# Nanobody substitutions against a cyclophilin-like protein from Exiguobacterium

Target sequence: MQIEIDDHVVVLELEPNKTTELLRKTAPFTIKMDDLHGNEKFHYFEQSFPVDPKLVRLIEAGDVMMYQNNCLVIFYETLKPTTRYTRIGKIKDVEQLLPRLGHGSVEVRFF

Starting nanobody (numbered sequentially along the chain): QVQLQESGGGLVQPGGSLRLSCAASGTTIKNDIMGWYRQAPGKERELVASIKTPSYLYYAESVEGRFTISRDNVKNTLYLQMNSLKPEDTAMYYCRDYMYNSWGQGTQVTVSS

Predicted complex (target, then binder):
Amino acid sequence: MQIEIDDHVVVLELEPNKTTELLRKTAPFTIKMDDLHGNEKFHYFEQSFPVDPKLVRLIEAGDVMMYQNNCLVIFYETLKPTTRYTRIGKIKDVEQLLPRLGHGSVEVRFF
Amino acid sequence: QVQLQESGGGLVQPGGSLRLSCAASGTTIKNDIMGWYRQAPGKERELVASIKTPSYLYYAESVEGRFTISRDNVKNTLYLQMNSLKPEDTAMYYCRDYMYNSWGQGTQVTVSS
Repeated sequence: MQIEIDDHVVVLELEPNKTTELLRKTAPFTIKMDDLHGNEKFHYFEQSFPVDPKLVRLIEAGDVMMYQNNCLVIFYETLKPTTRYTRIGKIKDVEQLLPRLGHGSVEVRFF
Repeated sequence: QVQLQESGGGLVQPGGSLRLSCAASGTTIKNDIMGWYRQAPGKERELVASIKTPSYLYYAESVEGRFTISRDNVKNTLYLQMNSLKPEDTAMYYCRDYMYNSWGQGTQVTVSS
């Protein structure tokens, strides 16, 4: 799966699970992602996804997670999580997106 | 249906404090990503603070160290404690629940000597 912010296209390597199977079938889509804590972008879908939330030891920049059953999260900083996530995947070459993932909202296309 | 009702605004002198409340009904807000926004006359609405978990919070630079966002899951209420208030904090303050894209009607905060 690929994602695009402005002119920058990178690969999202999906974790093989029931969540990502549905997410892939939902593509292509464009969402507005809001910022939280300067560490993540998030978007609440209107639909729910099948999930398997787990405590992850460490989140790294480029990790993509599902929070609850309908909130897609792109992390762009390293942190220790305080809640459970379902792993969606990891963005390759996330450094190309970092200038676009600062504070504020961003439009993200998934295809 | 989710409804959000803000309260606790008012007139306060510079350096004073207020606590805003956002009471939610129609759902539990326990794990929702939520935020406080403000809008001064003639300006765009801006994010002031947001919360995911008690230890995962965001503050705008202009309010960091002075404002504290919190949530009481028993009362199903979001709070904004505002200390060391300045005239530039004068605005209509809005509560938002991102999960439902829901907004309250707002509560006015006026900081004036």

All structures and effects on binding described here came from computational prediction, and none was measured.

## Y56H

The first candidate, Y56H in CDR2, was predicted to weaken binding. The binder's Tyr56 had rested against the target's Leu36, His37 and Glu40 while hydrogen-bonding to Glu40. Histidine kept that bond but gave up the packing, and the binder's Thr53 lost its hydrogen bond to target Thr82. A new salt bridge from binder Arg96 to target Asp34 apparently did not compensate, so the starting design remained the parent sequence.

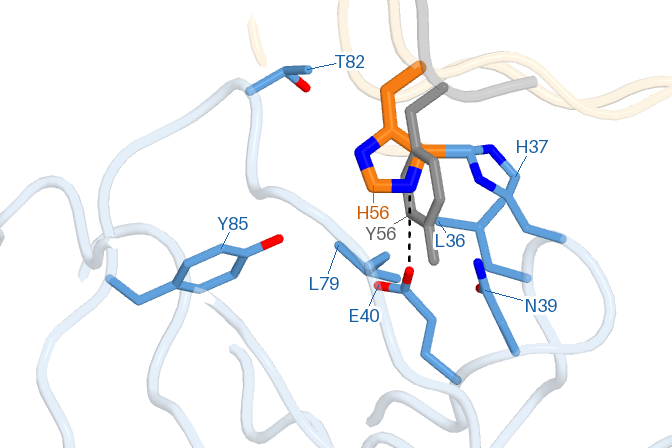
Y56H near target Leu36, His37 and Glu40, with the old side chain in gray, the new one in orange and target residues in blue. In every panel, a dashed line is a polar contact in that particular model; the text counts only contacts that most of the models share.

## Y56P

Proline at the same position, Y56P, was predicted to impair binding severely. No reliable binding mode emerged. Proline lacks tyrosine's reach toward target Glu40 and restricts the backbone, so it may have distorted CDR2.

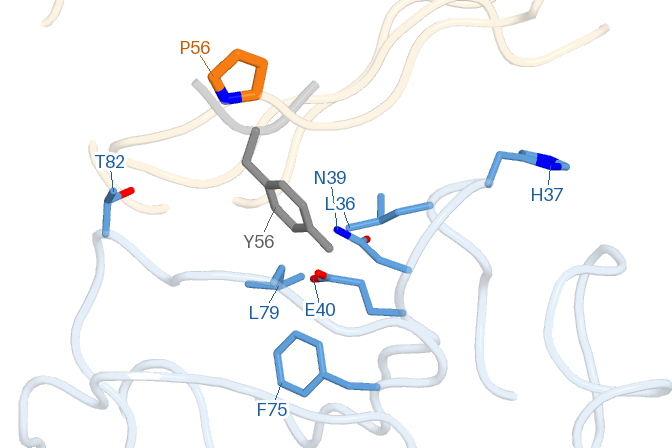
Y56P beside target Leu36, His37 and Glu40.

## S55N

S55N, also in CDR2, left predicted binding essentially unchanged. Serine had only grazed the target's loop residue Thr82, whereas the longer asparagine packed against it. Elsewhere, binder Asn31 lost its backbone hydrogen bond to target Gln68, and binder Ile33 lost its packing on target Tyr67. Gain and loss may have cancelled, and Ser55 stayed.

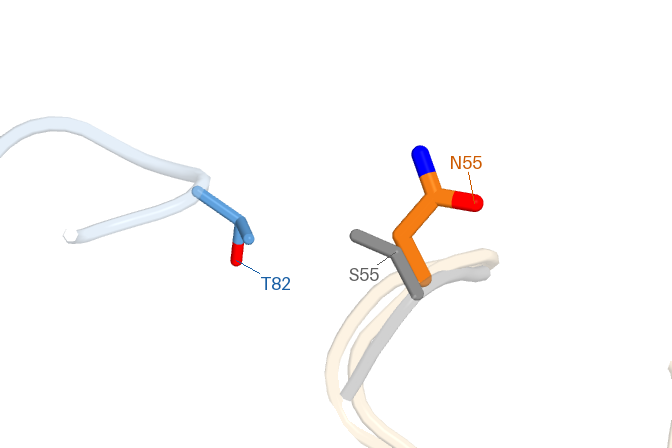
S55N next to target Thr82.

## I33F

In CDR1, I33F was predicted to weaken binding drastically. Ile33 had nestled among the target's strand residues Leu36, Phe42, Tyr44 and Tyr67, with a backbone hydrogen bond to Tyr44. With phenylalanine, the nanobody could not be placed confidently. The patch was hydrophobic, but probably too snug for a rigid ring.

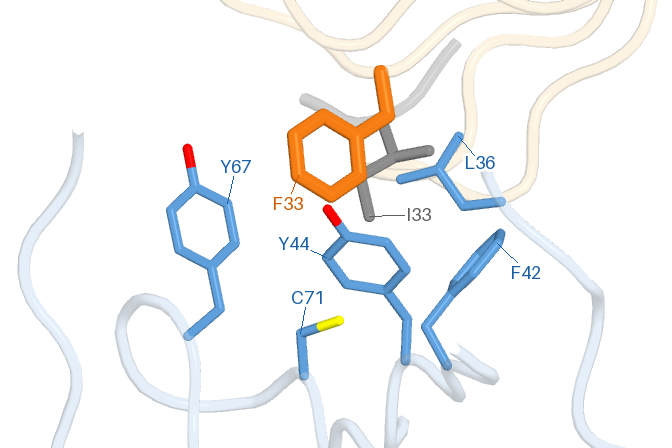
I33F among target Leu36, Phe42, Tyr44 and Tyr67.

## I51L and Y98Q

Combining I51L in CDR2 with Y98Q in CDR3 was predicted to impair binding greatly, and left the complex uncertain. Ile51 had made no consistent contact, while Tyr98 had lain against the target's Asp34, Phe42 and Tyr44. Replacing that ring with a polar amide was the more obvious suspect, although leucine could also have shifted CDR2 from within.

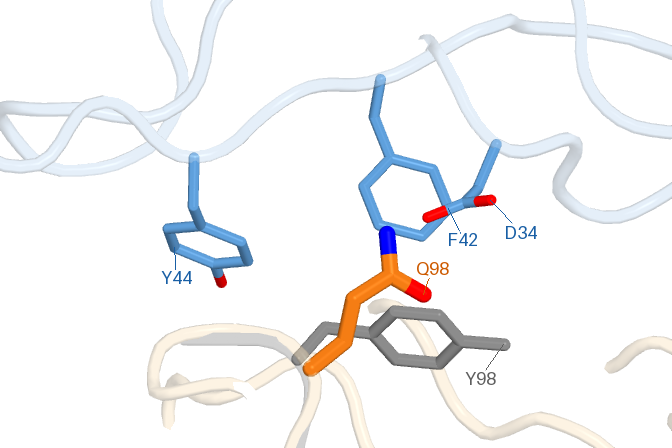
Y98Q near target Asp34, Phe42 and Tyr44, with the variant overlaid on the parent's pose.

## S50W

The CDR2 substitution S50W was predicted to weaken binding sharply. Ser50 had only brushed target Leu36, and the tryptophan candidate gave no dependable pose. Slight contact did not necessarily mean spare room: the bulky indole probably could not fit between the proteins.

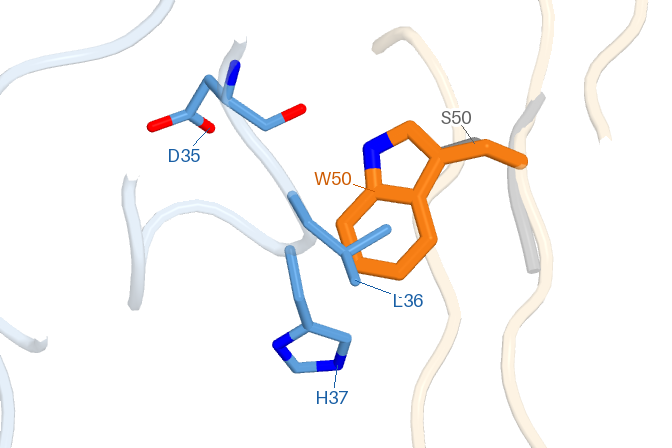
S50W near target Asp35, Leu36 and His37, with the variant overlaid on the parent's pose.

## Y56K and L57E

Together, Y56K and L57E in CDR2 were predicted to impair binding badly. Neither Tyr56's contacts with target Leu36, His37 and Glu40 nor Leu57's backbone hydrogen bond to His37 could be followed, because the docking became unreliable. Lysine might have paired with Glu40, but binder Lys52 already formed that salt bridge. Either new charge could have been responsible.

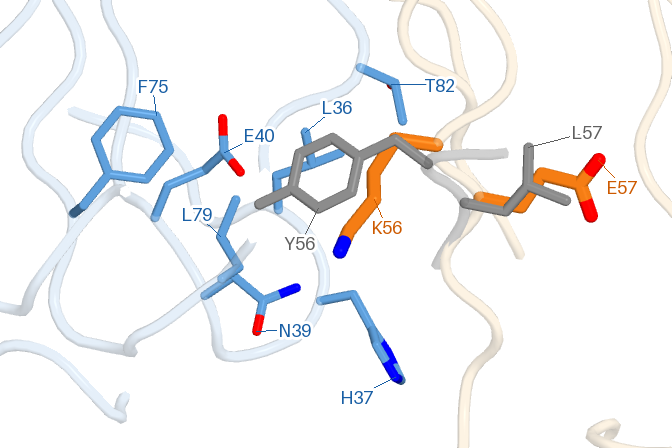
Y56K and L57E by target Leu36, His37 and Glu40.

## N31G and S55L

A large predicted weakening of binding followed N31G in CDR1 with S55L in CDR2. Asn31 had made backbone hydrogen bonds to target Tyr67 and Gln68, and Ser55 had skimmed target Thr82. The candidate had no convincing pose. Glycine may have loosened CDR1, or leucine may have crowded the target's loop, and the pair could not distinguish these possibilities.

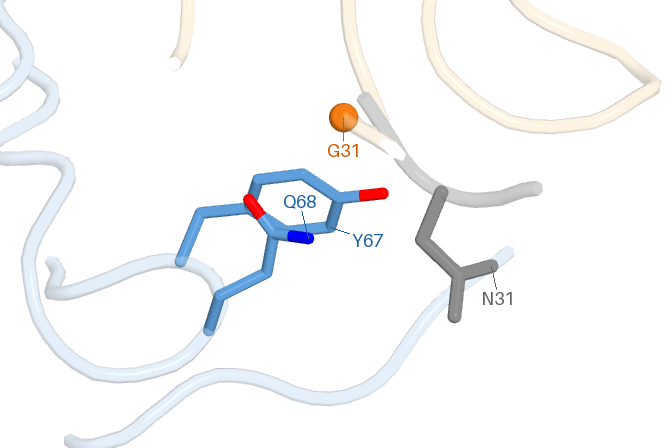
N31G near target Tyr67 and Gln68, with the variant overlaid on the parent's pose.

## L57I

L57I made little difference to predicted binding. Both residues held the same backbone hydrogen bond to target His37, an interaction that need not depend on how the side chain branches. The starting design was still the parent sequence.

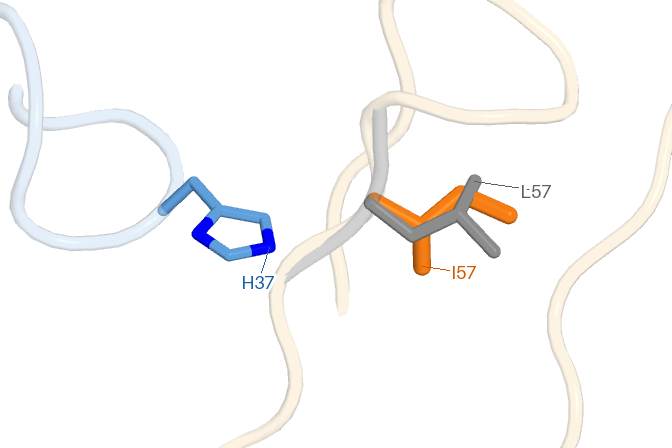
L57I beside target His37.

## L57V and M99A

Pairing L57V in CDR2 with M99A in CDR3 was predicted to improve binding. Valine preserved the backbone hydrogen bond to target His37, and alanine packed on target Tyr44 as methionine had. These unchanged contacts did not explain the gain, nor could it be assigned to either substitution. Both entered the parent sequence.

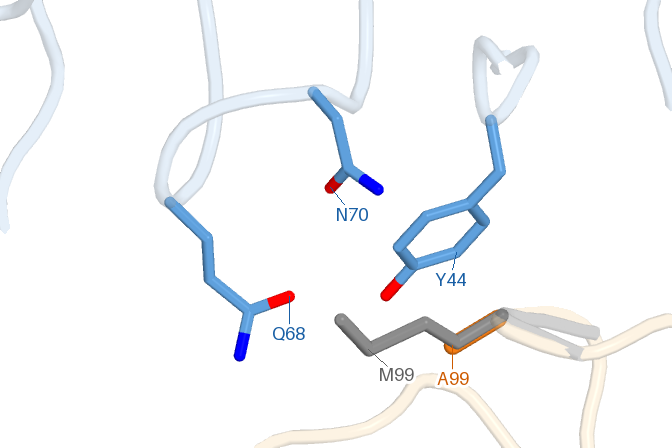
M99A near target Tyr44, Gln68 and Asn70.

## Y58K

On that background, Y58K in CDR2 was predicted to strengthen binding. Tyrosine had simply leaned on target His37, whereas lysine both packed there and hydrogen-bonded to its backbone. Binder Val57 gave up its backbone bond to His37, but binder Ser50 gained hydrogen bonds to that residue, including through the backbone. A flexible chain ending in a hydrogen-bond donor seemed to suit this target loop, and Lys58 was carried forward.

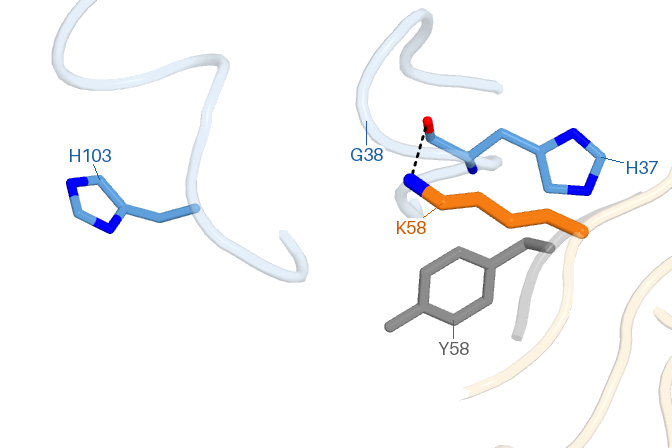
Y58K near target His37, Gly38 and His103.

## Y56S

With Y56S, predicted binding stayed about level. In the parent sequence, Tyr56 now packed on target Leu36 and His37 and hydrogen-bonded to Asn39 and Glu40. Serine replaced all this with a hydrogen bond to His37. Binder Asp32 gained a bond to target Gln68, while binder Lys52 and Tyr98 lost packing on target Tyr85 and Asp34, respectively.

The ring was therefore dispensable here, perhaps because serine found another partner or because this parent held His37 differently. Lost packing alone could not be assumed to explain the earlier histidine result. Tyr56 was retained.

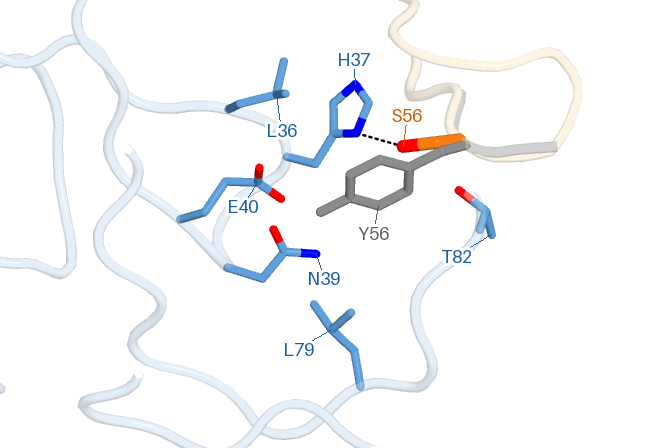
Y56S near target Leu36, His37, Asn39 and Glu40.

## N31Y

Binding was predicted to improve with N31Y in CDR1. Tyrosine kept the backbone hydrogen bond to target Tyr67 and exchanged the one to Gln68 for packing against that residue. The neighbouring binder Asp32 gained a hydrogen bond to Gln68. The ring plausibly added buried surface while aspartate satisfied the glutamine's polar group. Tyr31 joined the parent sequence.

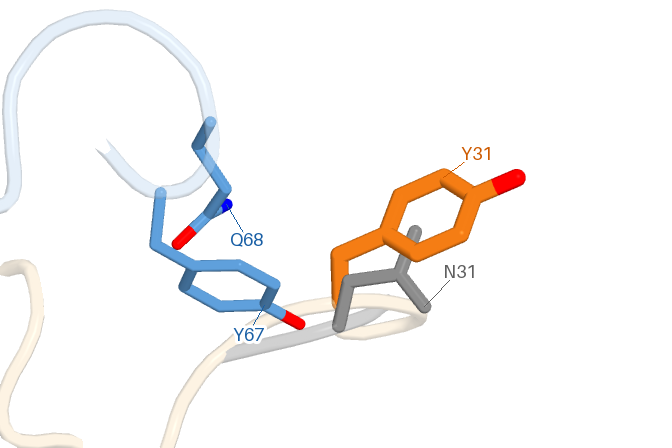
N31Y beside target Tyr67 and Gln68.

## K58Y

The reversion K58Y was predicted to impair binding. Tyrosine still packed on target His37, but the hydrogen bond to its backbone disappeared, as did binder Ser50's bonds to His37 and binder Lys52's packing on target Tyr85. Binder Val57 recovered its backbone bond to His37. This largely mirrored Y58K, supporting the inference that lysine organized a better network around the histidine. Lys58 stayed.

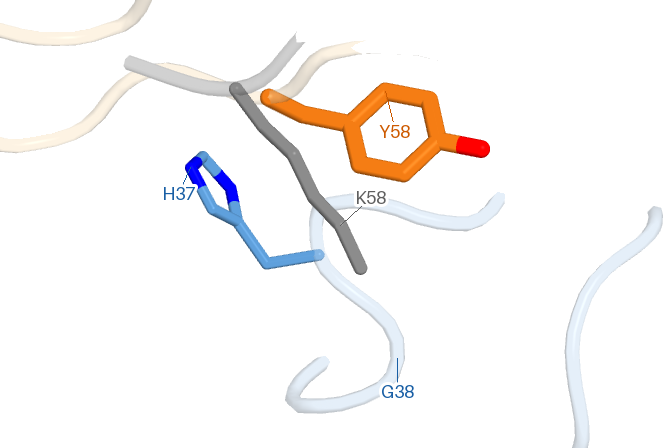
K58Y near target His37 and Gly38.

## S55F and V57I

S55F and V57I, both in CDR2, were jointly predicted to weaken binding. Phenylalanine packed on target Thr82, which serine had hardly reached, and isoleucine, like valine, only grazed target His37. Binder Ser50 lost its backbone hydrogen bond to His37. The added bulk may have nudged CDR2, though neither substitution could be singled out, and neither was kept.

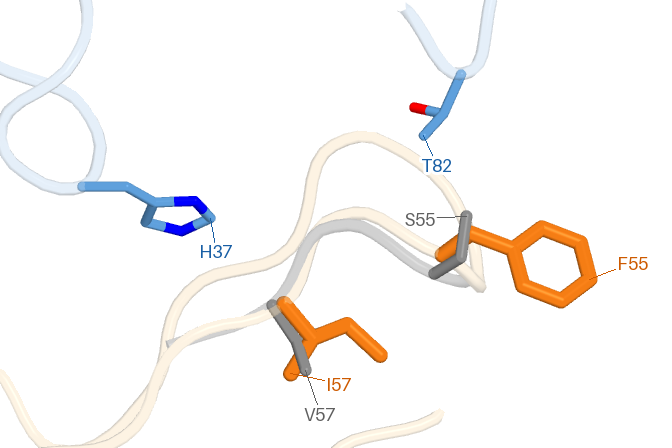
S55F and V57I near target His37 and Thr82.

## I33W

I33W in CDR1 was predicted to impair binding profoundly. Ile33 had packed on target Leu36, Phe42 and Tyr44, with its backbone bonded to Tyr44, but tryptophan yielded no trustworthy complex. As with phenylalanine, the likely problem was an aromatic ring too large for the space.

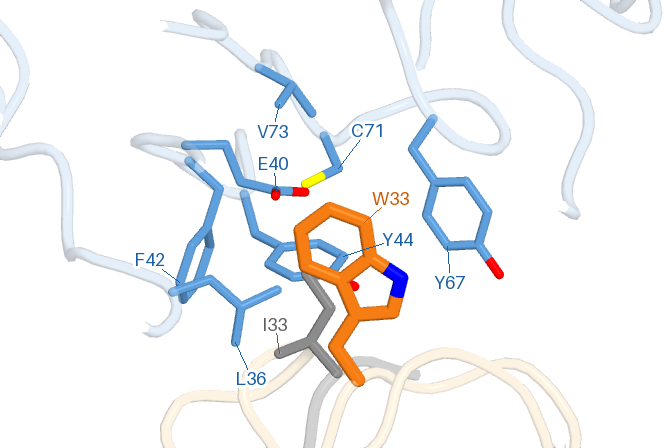
I33W among target Leu36, Phe42, Tyr44 and Tyr67.

## The resulting design

The best design carried N31Y, L57V, Y58K and M99A. It was predicted to bind far more strongly than the starting nanobody, and its interface was modelled with confidence.

Final sequence: QVQLQESGGGLVQPGGSLRLSCAASGTTIKYDIMGWYRQAPGKERELVASIKTPSYVKYAESVEGRFTISRDNVKNTLYLQMNSLKPEDTAMYYCRDYAYNSWGQGTQVTVSS

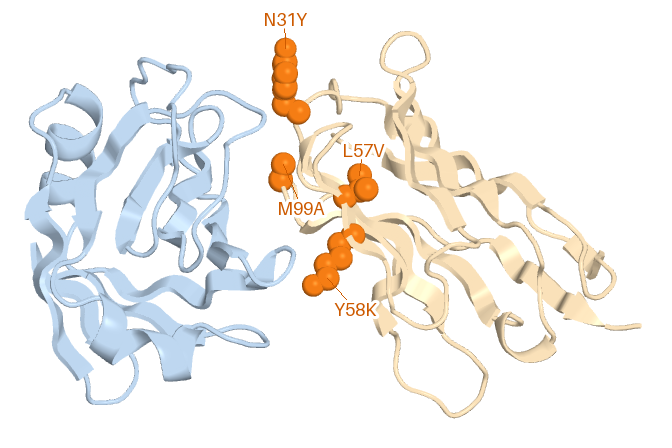
The final complex, with the target in pale blue, the binder in pale orange and side chains that differ from the start as orange spheres.

## What the predictions favor

On the target's hydrophobic strand surface of Leu36, Phe42 and Tyr44, the predictions favored a compact aliphatic residue, binder Ile33. Binder Tyr98 packed alongside, and alanine sufficed at 99. Toward target Tyr67 and Gln68, they favored tyrosine at binder position 31, supported by Asp32.

The target's His37 loop was best served by hydrogen-bonding partners: a small serine at binder position 50 and lysine at 58. Binder Lys52, paired with target Glu40 and Tyr85, and Thr53, against target Thr82 and Thr83, also carried the interface, though neither was varied. Binder position 56 accepted tyrosine or, in a later background, serine. Position 57 tolerated aliphatic residues, and extra packing from 55 brought no evident benefit.

The predictions argued against aromatic rings at binder position 33, tryptophan at 50, histidine or proline at 56, and tyrosine in place of Lys58. Glycine at 31, leucine at 51, leucine or phenylalanine at 55, new charges at 56 and 57, and glutamine at 98 remained suspect, having been tested only in pairs.